Q: The target is the 16S rRNA processing protein RimM from Anaerococcus, possibly one domain of it, and the binder is a nanobody.

Target: MENKLVELLDKESSFAYGFLLYEDYEKILINNLDDQGRFDGYTLISKDLVQINEKSDFLKKLKIYNEYWKSISIGKSDSEVFKNEPDFYNIIKYAKDNRKIINIGKNLDYYELICGYVKEIGDNFAIIDAVDQNSGEIYDEFEIDIKKIKYIEVESIDNILLDFVNKQ

Starting binder: QVQLQESGGGLVQAGGSLRLSCAASGTISDFIAIGWYRQAPGKERELVAGITSKGDTKYADSVKSRFTISRDNAKNTVYLQMNSLKPEDTAVYYCAAFKRRTRFRQYWGQGTQVTVSS

Predicted starting complex, target first:
Amino acid sequence: MENKLVELLDKESSFAYGFLLYEDYEKILINNLDDQGRFDGYTLISKDLVQINEKSDFLKKLKIYNEYWKSISIGKSDSEVFKNEPDFYNIIKYAKDNRKIINIGKNLDYYELICGYVKEIGDNFAIIDAVDQNSGEIYDEFEIDIKKIKYIEVESIDNILLDFVNKQ
Amino acid sequence: QVQLQESGGGLVQAGGSLRLSCAASGTISDFIAIGWYRQAPGKERELVAGITSKGDTKYADSVKSRFTISRDNAKNTVYLQMNSLKPEDTAVYYCAAFKRRTRFRQYWGQGTQVTVSS
């Protein structure tokens, strides 16, 4: 059975789109696509932040694009990394253990979103070394309350490349 | 690559005014929003004011009615007018720009010091 392709709307504006991997009462996990239909990491998000749209001309086009990339063997998906029930704690811990840059926040207010490395994780908190997405430099350190987190993105192409540059 | 350059900081007496500028490389209309943040020693960086590409503004409660954010698309610049300054406004002020293509990208400037003496 193929996973559904969905679009997540933040107040009528498209926020994200990708294949639906997991859904419960509170949250959804998608395998993101970029606007050219390539796989672009994963988003776990609380359902109260978004509306789910399953049908649009944009999604139809995006599916055709994704089929093209698969047909030429570009853009592999290792989605089994989240085969257990996903939650915000587990994704934060995965990012710490694998040294992945994340985007994380308690809402979709772009003024409040944090991009960075997970420096430390405890039962109810995480410490994030916030990274400037232009330079790759760590500019601040934030303590977050994991219970308040409603959005996390991991393994986006942009953040993979940012981390790759940082390690050169 | 996005580059942001803050200017206009300095030393000012309490009750005085300053105008900060954030000049961007590239076109500021490509960003969904630009915000001003500040960070005092030992504190987390906090939002002061933001302005969207549509002109919608947002302000921290501590600066409402005293600060005004504005944009000039022709000059690729966002301004923060700071009036009635208080010693507690002392901080390094940073501008940040935000893009949305599929999700979020944020970019920071290097910061400009504002010091308000009593």

Where do they meet?

A: The site includes target tyrosines Y110 and Y111, the Q133–N134 loop, and acidic residues such as D40, D109 and E153. Numbering is sequential along each chain, not an antibody scheme. All structures and effects here come from comparing computer predictions, not from measurement.

Q: What happens with binder changes G35L and K58R?

A: G35 in CDR1 grazes target Y111, while K58 in CDR2 rests on that ring and pairs with target D109. The design is predicted to bind far worse, with no reliable pose. Leucine may crowd the tyrosine.

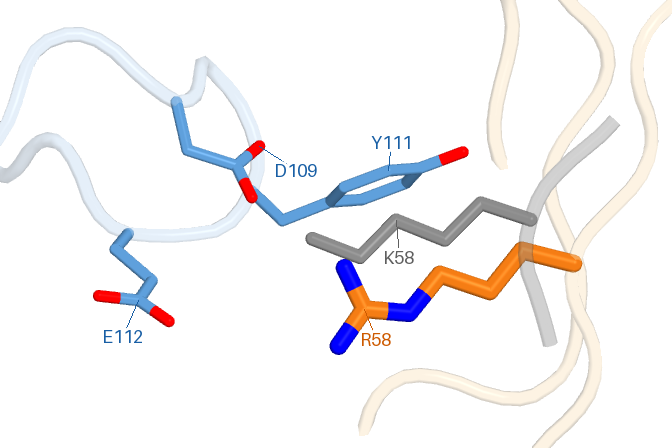
K58R near target D109, Y111 and E112, with the old side chain gray, the new orange and the target blue. Here and below, any dashes link polar atoms that lie close in one sampled model; the text counts only contacts that most of the models share.

Q: And K58R with Q106R?

A: K58 has those same contacts, and Q106 in CDR3 touches target Q133, hydrogen-bonding through its own backbone. This pair is expected to enhance affinity greatly and becomes the current lead. R58 adds a salt bridge to target E112, and R106 adds hydrogen bonds to target Y139 and the L113 backbone. Arginine's reach and multiple donors probably help.

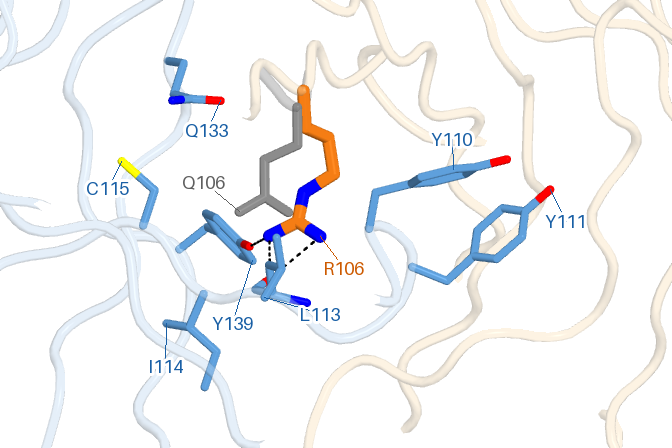
Q106R near target L113, Q133 and Y139.

Q: What about F98W and R101Y in CDR3?

A: F98 lies against target Y110 and Y111, and R101 pairs with target D158. The predicted effect is negative. Tryptophan keeps both ring contacts, but Y101 only brushes target D35, and binder R58 loses target E112. The missing salt bridges may explain it.

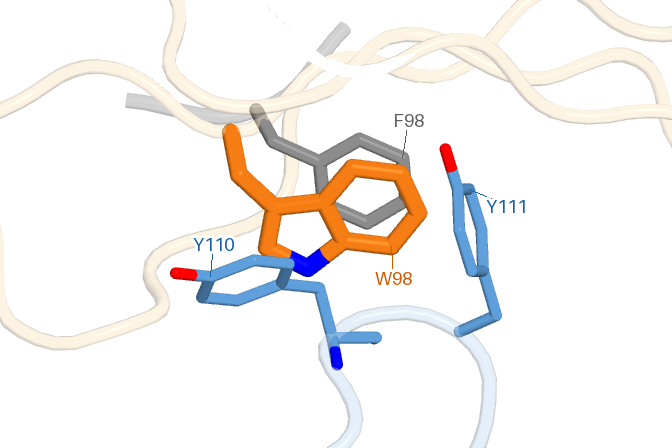
F98W beside target Y110 and Y111.

Q: How do T102V and F104L fare in that loop?

A: T102 touches target Y17, and F104 meets target N103, Y110 and L113. The design is predicted to bind better and becomes the current lead. V102 sits against target F15, the L104 backbone bonds to target Q133, and binder R100 and R101 pair with target D158 and D10, respectively. The loop seems to resettle, placing its charges better.

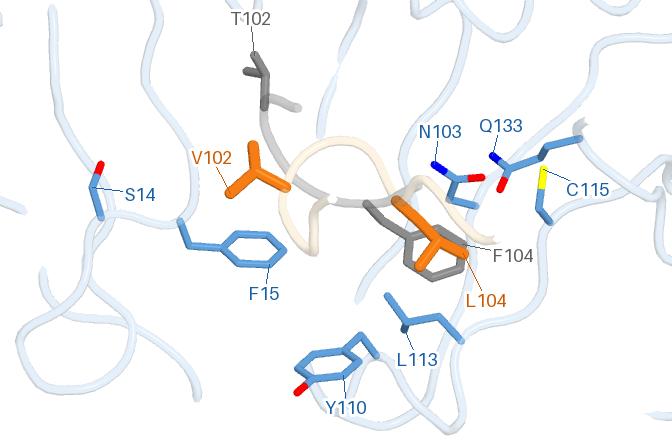
F104L and T102V near target F15, Y110 and Q133.

Q: What of I51W and Y107Q?

A: The I51 backbone in CDR2 bonds to target Y111, and Y107 in CDR3 leans on target N134. These changes are predicted to be very damaging. No dependable pose emerges, so contacts cannot explain why.

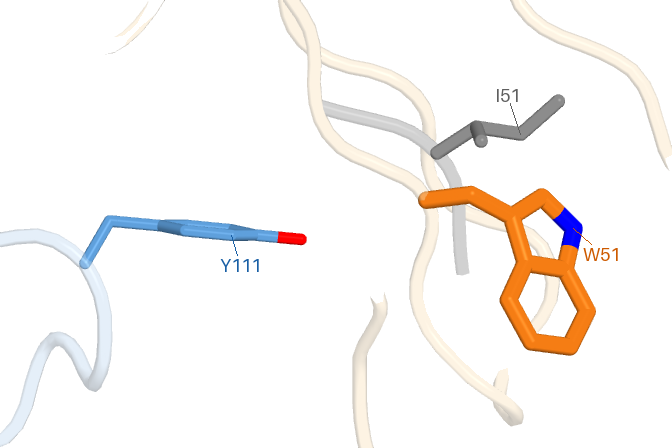
I51W beside target Y111.

Q: And I32L with G50A?

A: I32 in CDR1 contacts target Y110, while G50 in CDR2 skims target Y111. The pair is expected to reduce affinity. L32 hardly reaches its tyrosine, and although A50 touches target Y111, binder I51 loses its bond there. Even a methyl group may displace that ring.

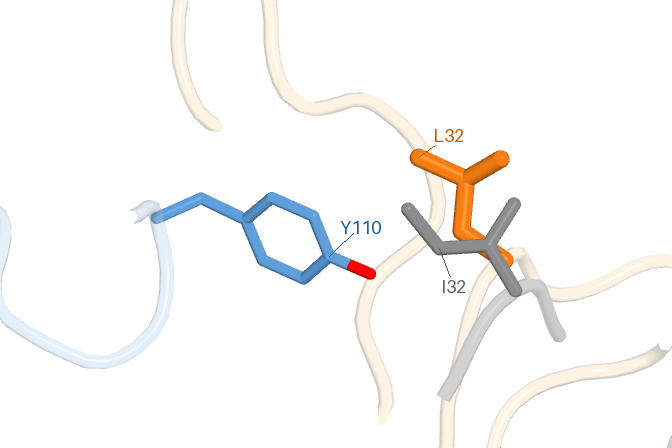
I32L beside target Y110.

Q: What do F98R and R106L do?

A: F98 contacts target Y110 and Y111, and R106 bonds to target L113, Q133 and Y139. The predicted effect is strongly negative, leaving the pose uncertain. Losing aromatic packing and side-chain hydrogen bonds together is a plausible cause.

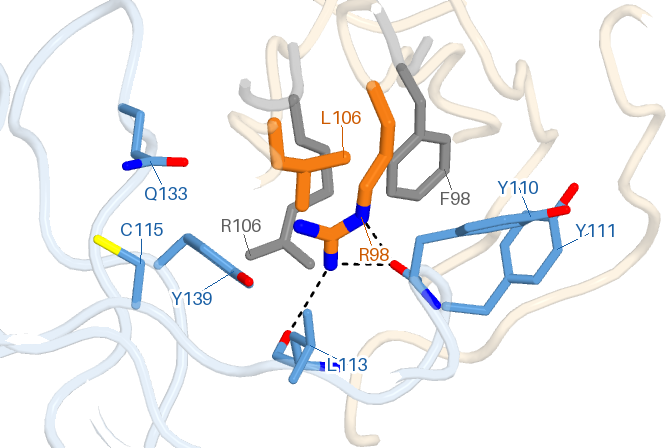
R106L and F98R near target Y110, Y111 and Y139.

Q: How about A33F and R58Y?

A: A33 in CDR1 nestles against target Y110 and Y111, while R58 touches the latter and pairs with target D109 and E112. Predicted binding is much worse, without a trustworthy pose. Phenylalanine may not fit, and tyrosine cannot form salt bridges.

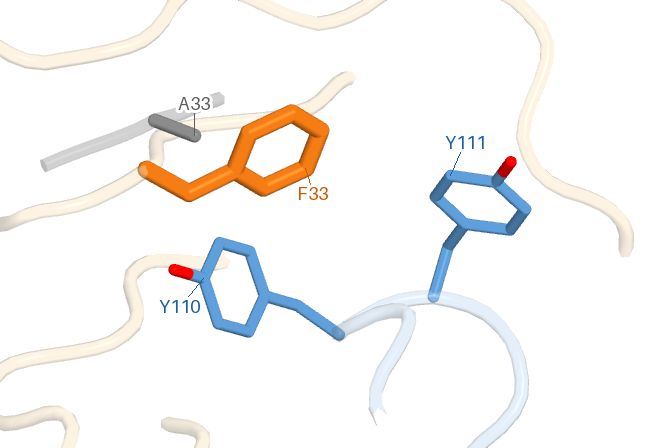
A33F beside target Y110 and Y111.

Q: What if G50A comes with R100L?

A: G50 skims target Y111, and R100 pairs with target D158. This is expected to reduce affinity sharply. A50 again meets the ring while binder I51 loses its bond. L100 finds no stable partner, and binder R101 leaves target D10, so lost charge pairing probably adds to the cost.

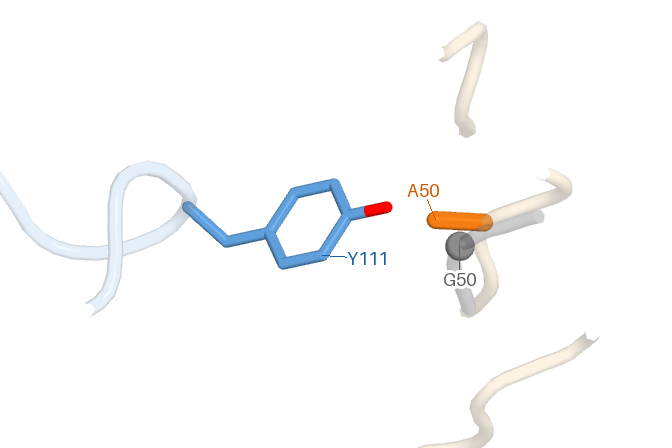
G50A beside target Y111.

Q: And F98G with V102I?

A: F98 lies against target Y110 and Y111, and V102 against target F15. The design is predicted to bind far worse. G98 barely reaches target Y110, I102 makes no lasting contact, and binder R100 loses its salt bridge. Removing the ring likely leaves a gap.

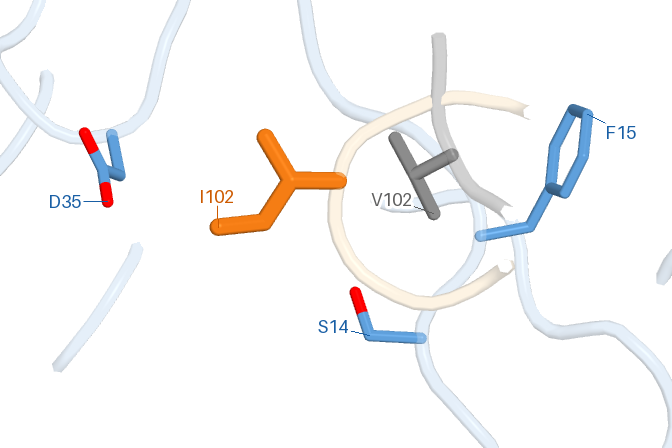
V102I near target S14, F15 and D35.

Q: What about restoring two starting residues with L104F and R106Q?

A: Both backbones bond to target Q133, and R106 also bonds to target L113 and Y139. The predicted effect is large and negative. F104 regains its earlier packing, but Q106 misses target Y139 and binder R100 loses target D158. The packing apparently cannot offset the lost polar contacts.

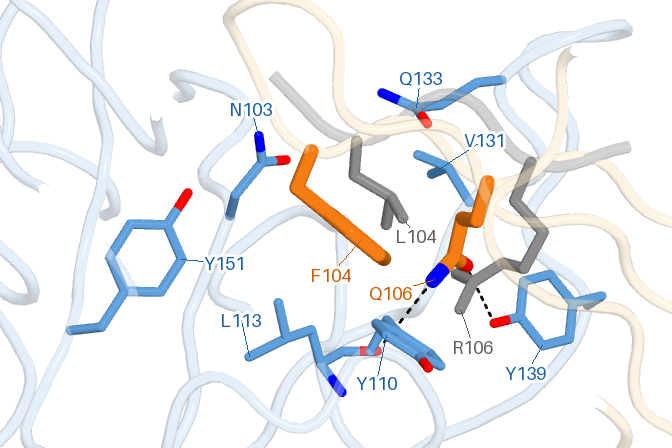
R106Q and L104F near target L113, Q133 and Y139.

Q: How do G50P and L104K fare?

A: G50 lies close to target Y111, and the L104 backbone bonds to target Q133. The pair is predicted to be severely damaging, with no convincing pose. Proline may distort the CDR2 strand, or lysine may sit poorly among hydrophobic neighbours.

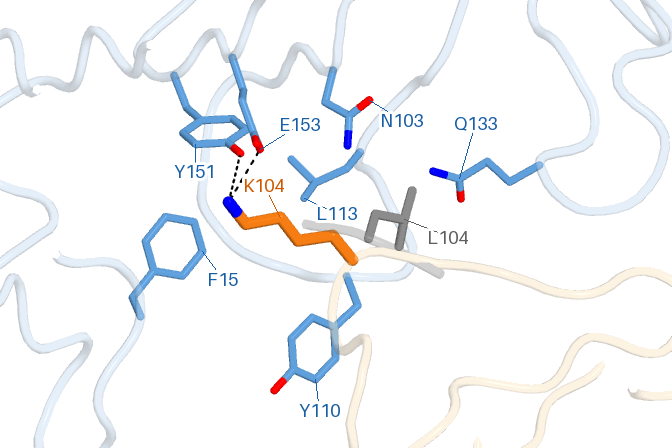
L104K near target F15, Y110 and L113.

Q: And I34V with L104P?

A: I34 in CDR1 grazes target Y111, and L104 has that backbone bond to target Q133. This is predicted to be advantageous and becomes the current lead. V34 remains marginal, while P104 rests on target F15 and Y110. Binder V102 gains target S14 and Y17, and binder R103 bonds backbone to backbone with target F15. Proline may hold CDR3 in a suitable shape, though its contribution is not isolated.

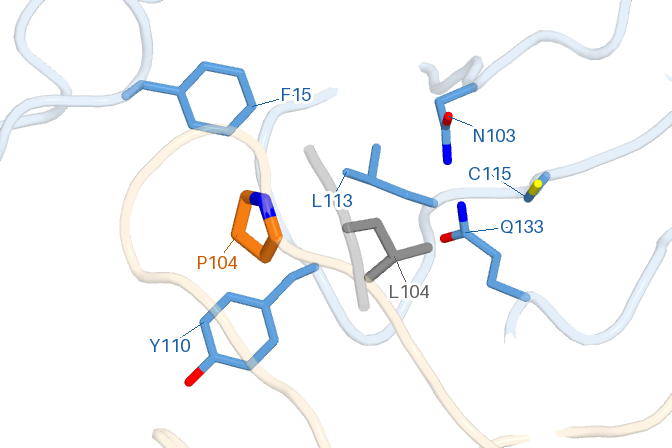
L104P near target F15, Y110 and Q133.

Q: What happens with V34I and R105Q?

A: V34 grazes target Y111. R105 in CDR3 pairs with target E153 and D158, bonds to target S156 and touches target Q133. The changes are expected to reduce affinity substantially. I34 stays marginal, and Q105 contacts only target Q133 and D158. A neutral amide probably serves this acidic patch poorly.

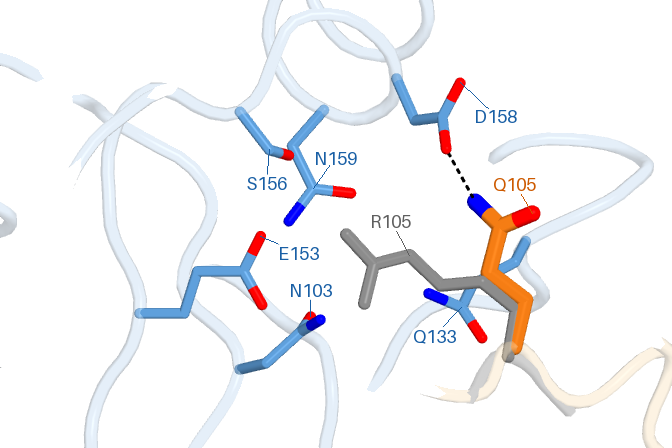
R105Q near target E153, S156 and D158.

Q: What of R103T and R105Y?

A: R103 pairs with target D40 and E153 and contacts target F15, A16, N32 and L33, while R105 spans its acidic patch. Predicted binding is far worse. T103 keeps only target E153, and Y105 only target Q133. Losing both positive charges is the likely cause.

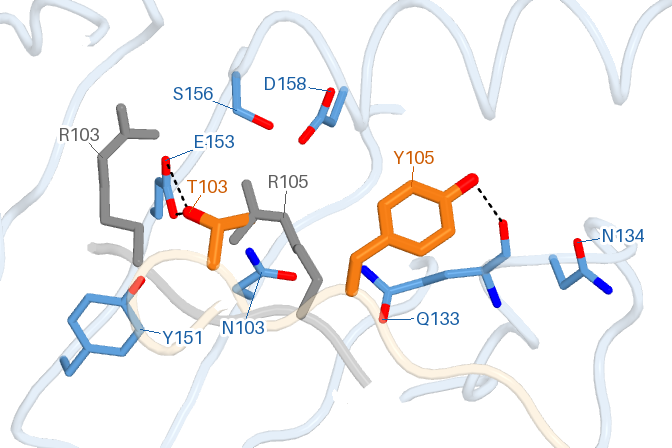
R103T and R105Y near target Q133, E153 and D158.

Q: And P104L with R105K?

A: P104 rests on target F15 and Y110, and R105 bridges target E153 and D158. The predicted effect is negative. L104 recovers its bond to target Q133, but K105 scarcely reaches target Q133 and D158, and binder R103 loses its backbone bond to target F15. Keeping the charge seems insufficient without arginine's geometry, proline's constraint, or both.

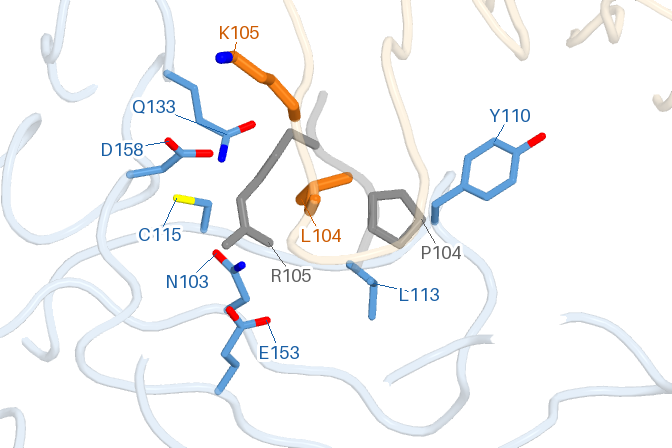
R105K and P104L near target Y110, Q133, E153 and D158.

Q: Which design is best overall?

A: The one carrying I34V, K58R, T102V, F104P and Q106R, which is predicted to bind far better than the start, with a confidently modelled interface.

Final binder: QVQLQESGGGLVQAGGSLRLSCAASGTISDFIAVGWYRQAPGKERELVAGITSKGDTRYADSVKSRFTISRDNAKNTVYLQMNSLKPEDTAVYYCAAFKRRVRPRRYWGQGTQVTVSS

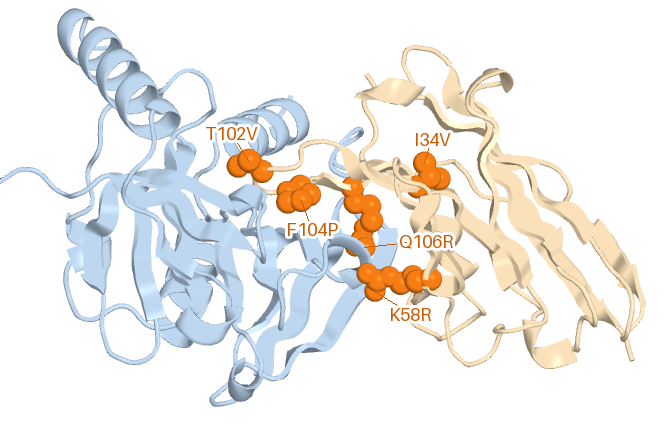
The final complex, with the target pale blue, the binder pale orange and changed side chains as orange spheres.

Q: What does this target want from a binder?

A: The predictions favor arginines facing its acids: binder R58 at target D109, R100 at target D158, R103 at target D40 and E153, and R105 at target E153 and D158. They also favor binder R106 for hydrogen bonding, and compact V102 and P104 against the target strand around F15. Around target Y110 and Y111, they prefer a snug surface made of binder I32, small A33 and aromatic F98.

They discourage enlarging binder G35, G50 or A33, removing the F98 ring, and neutralizing those arginines. Because the changes come in pairs, each single-position preference remains an inference.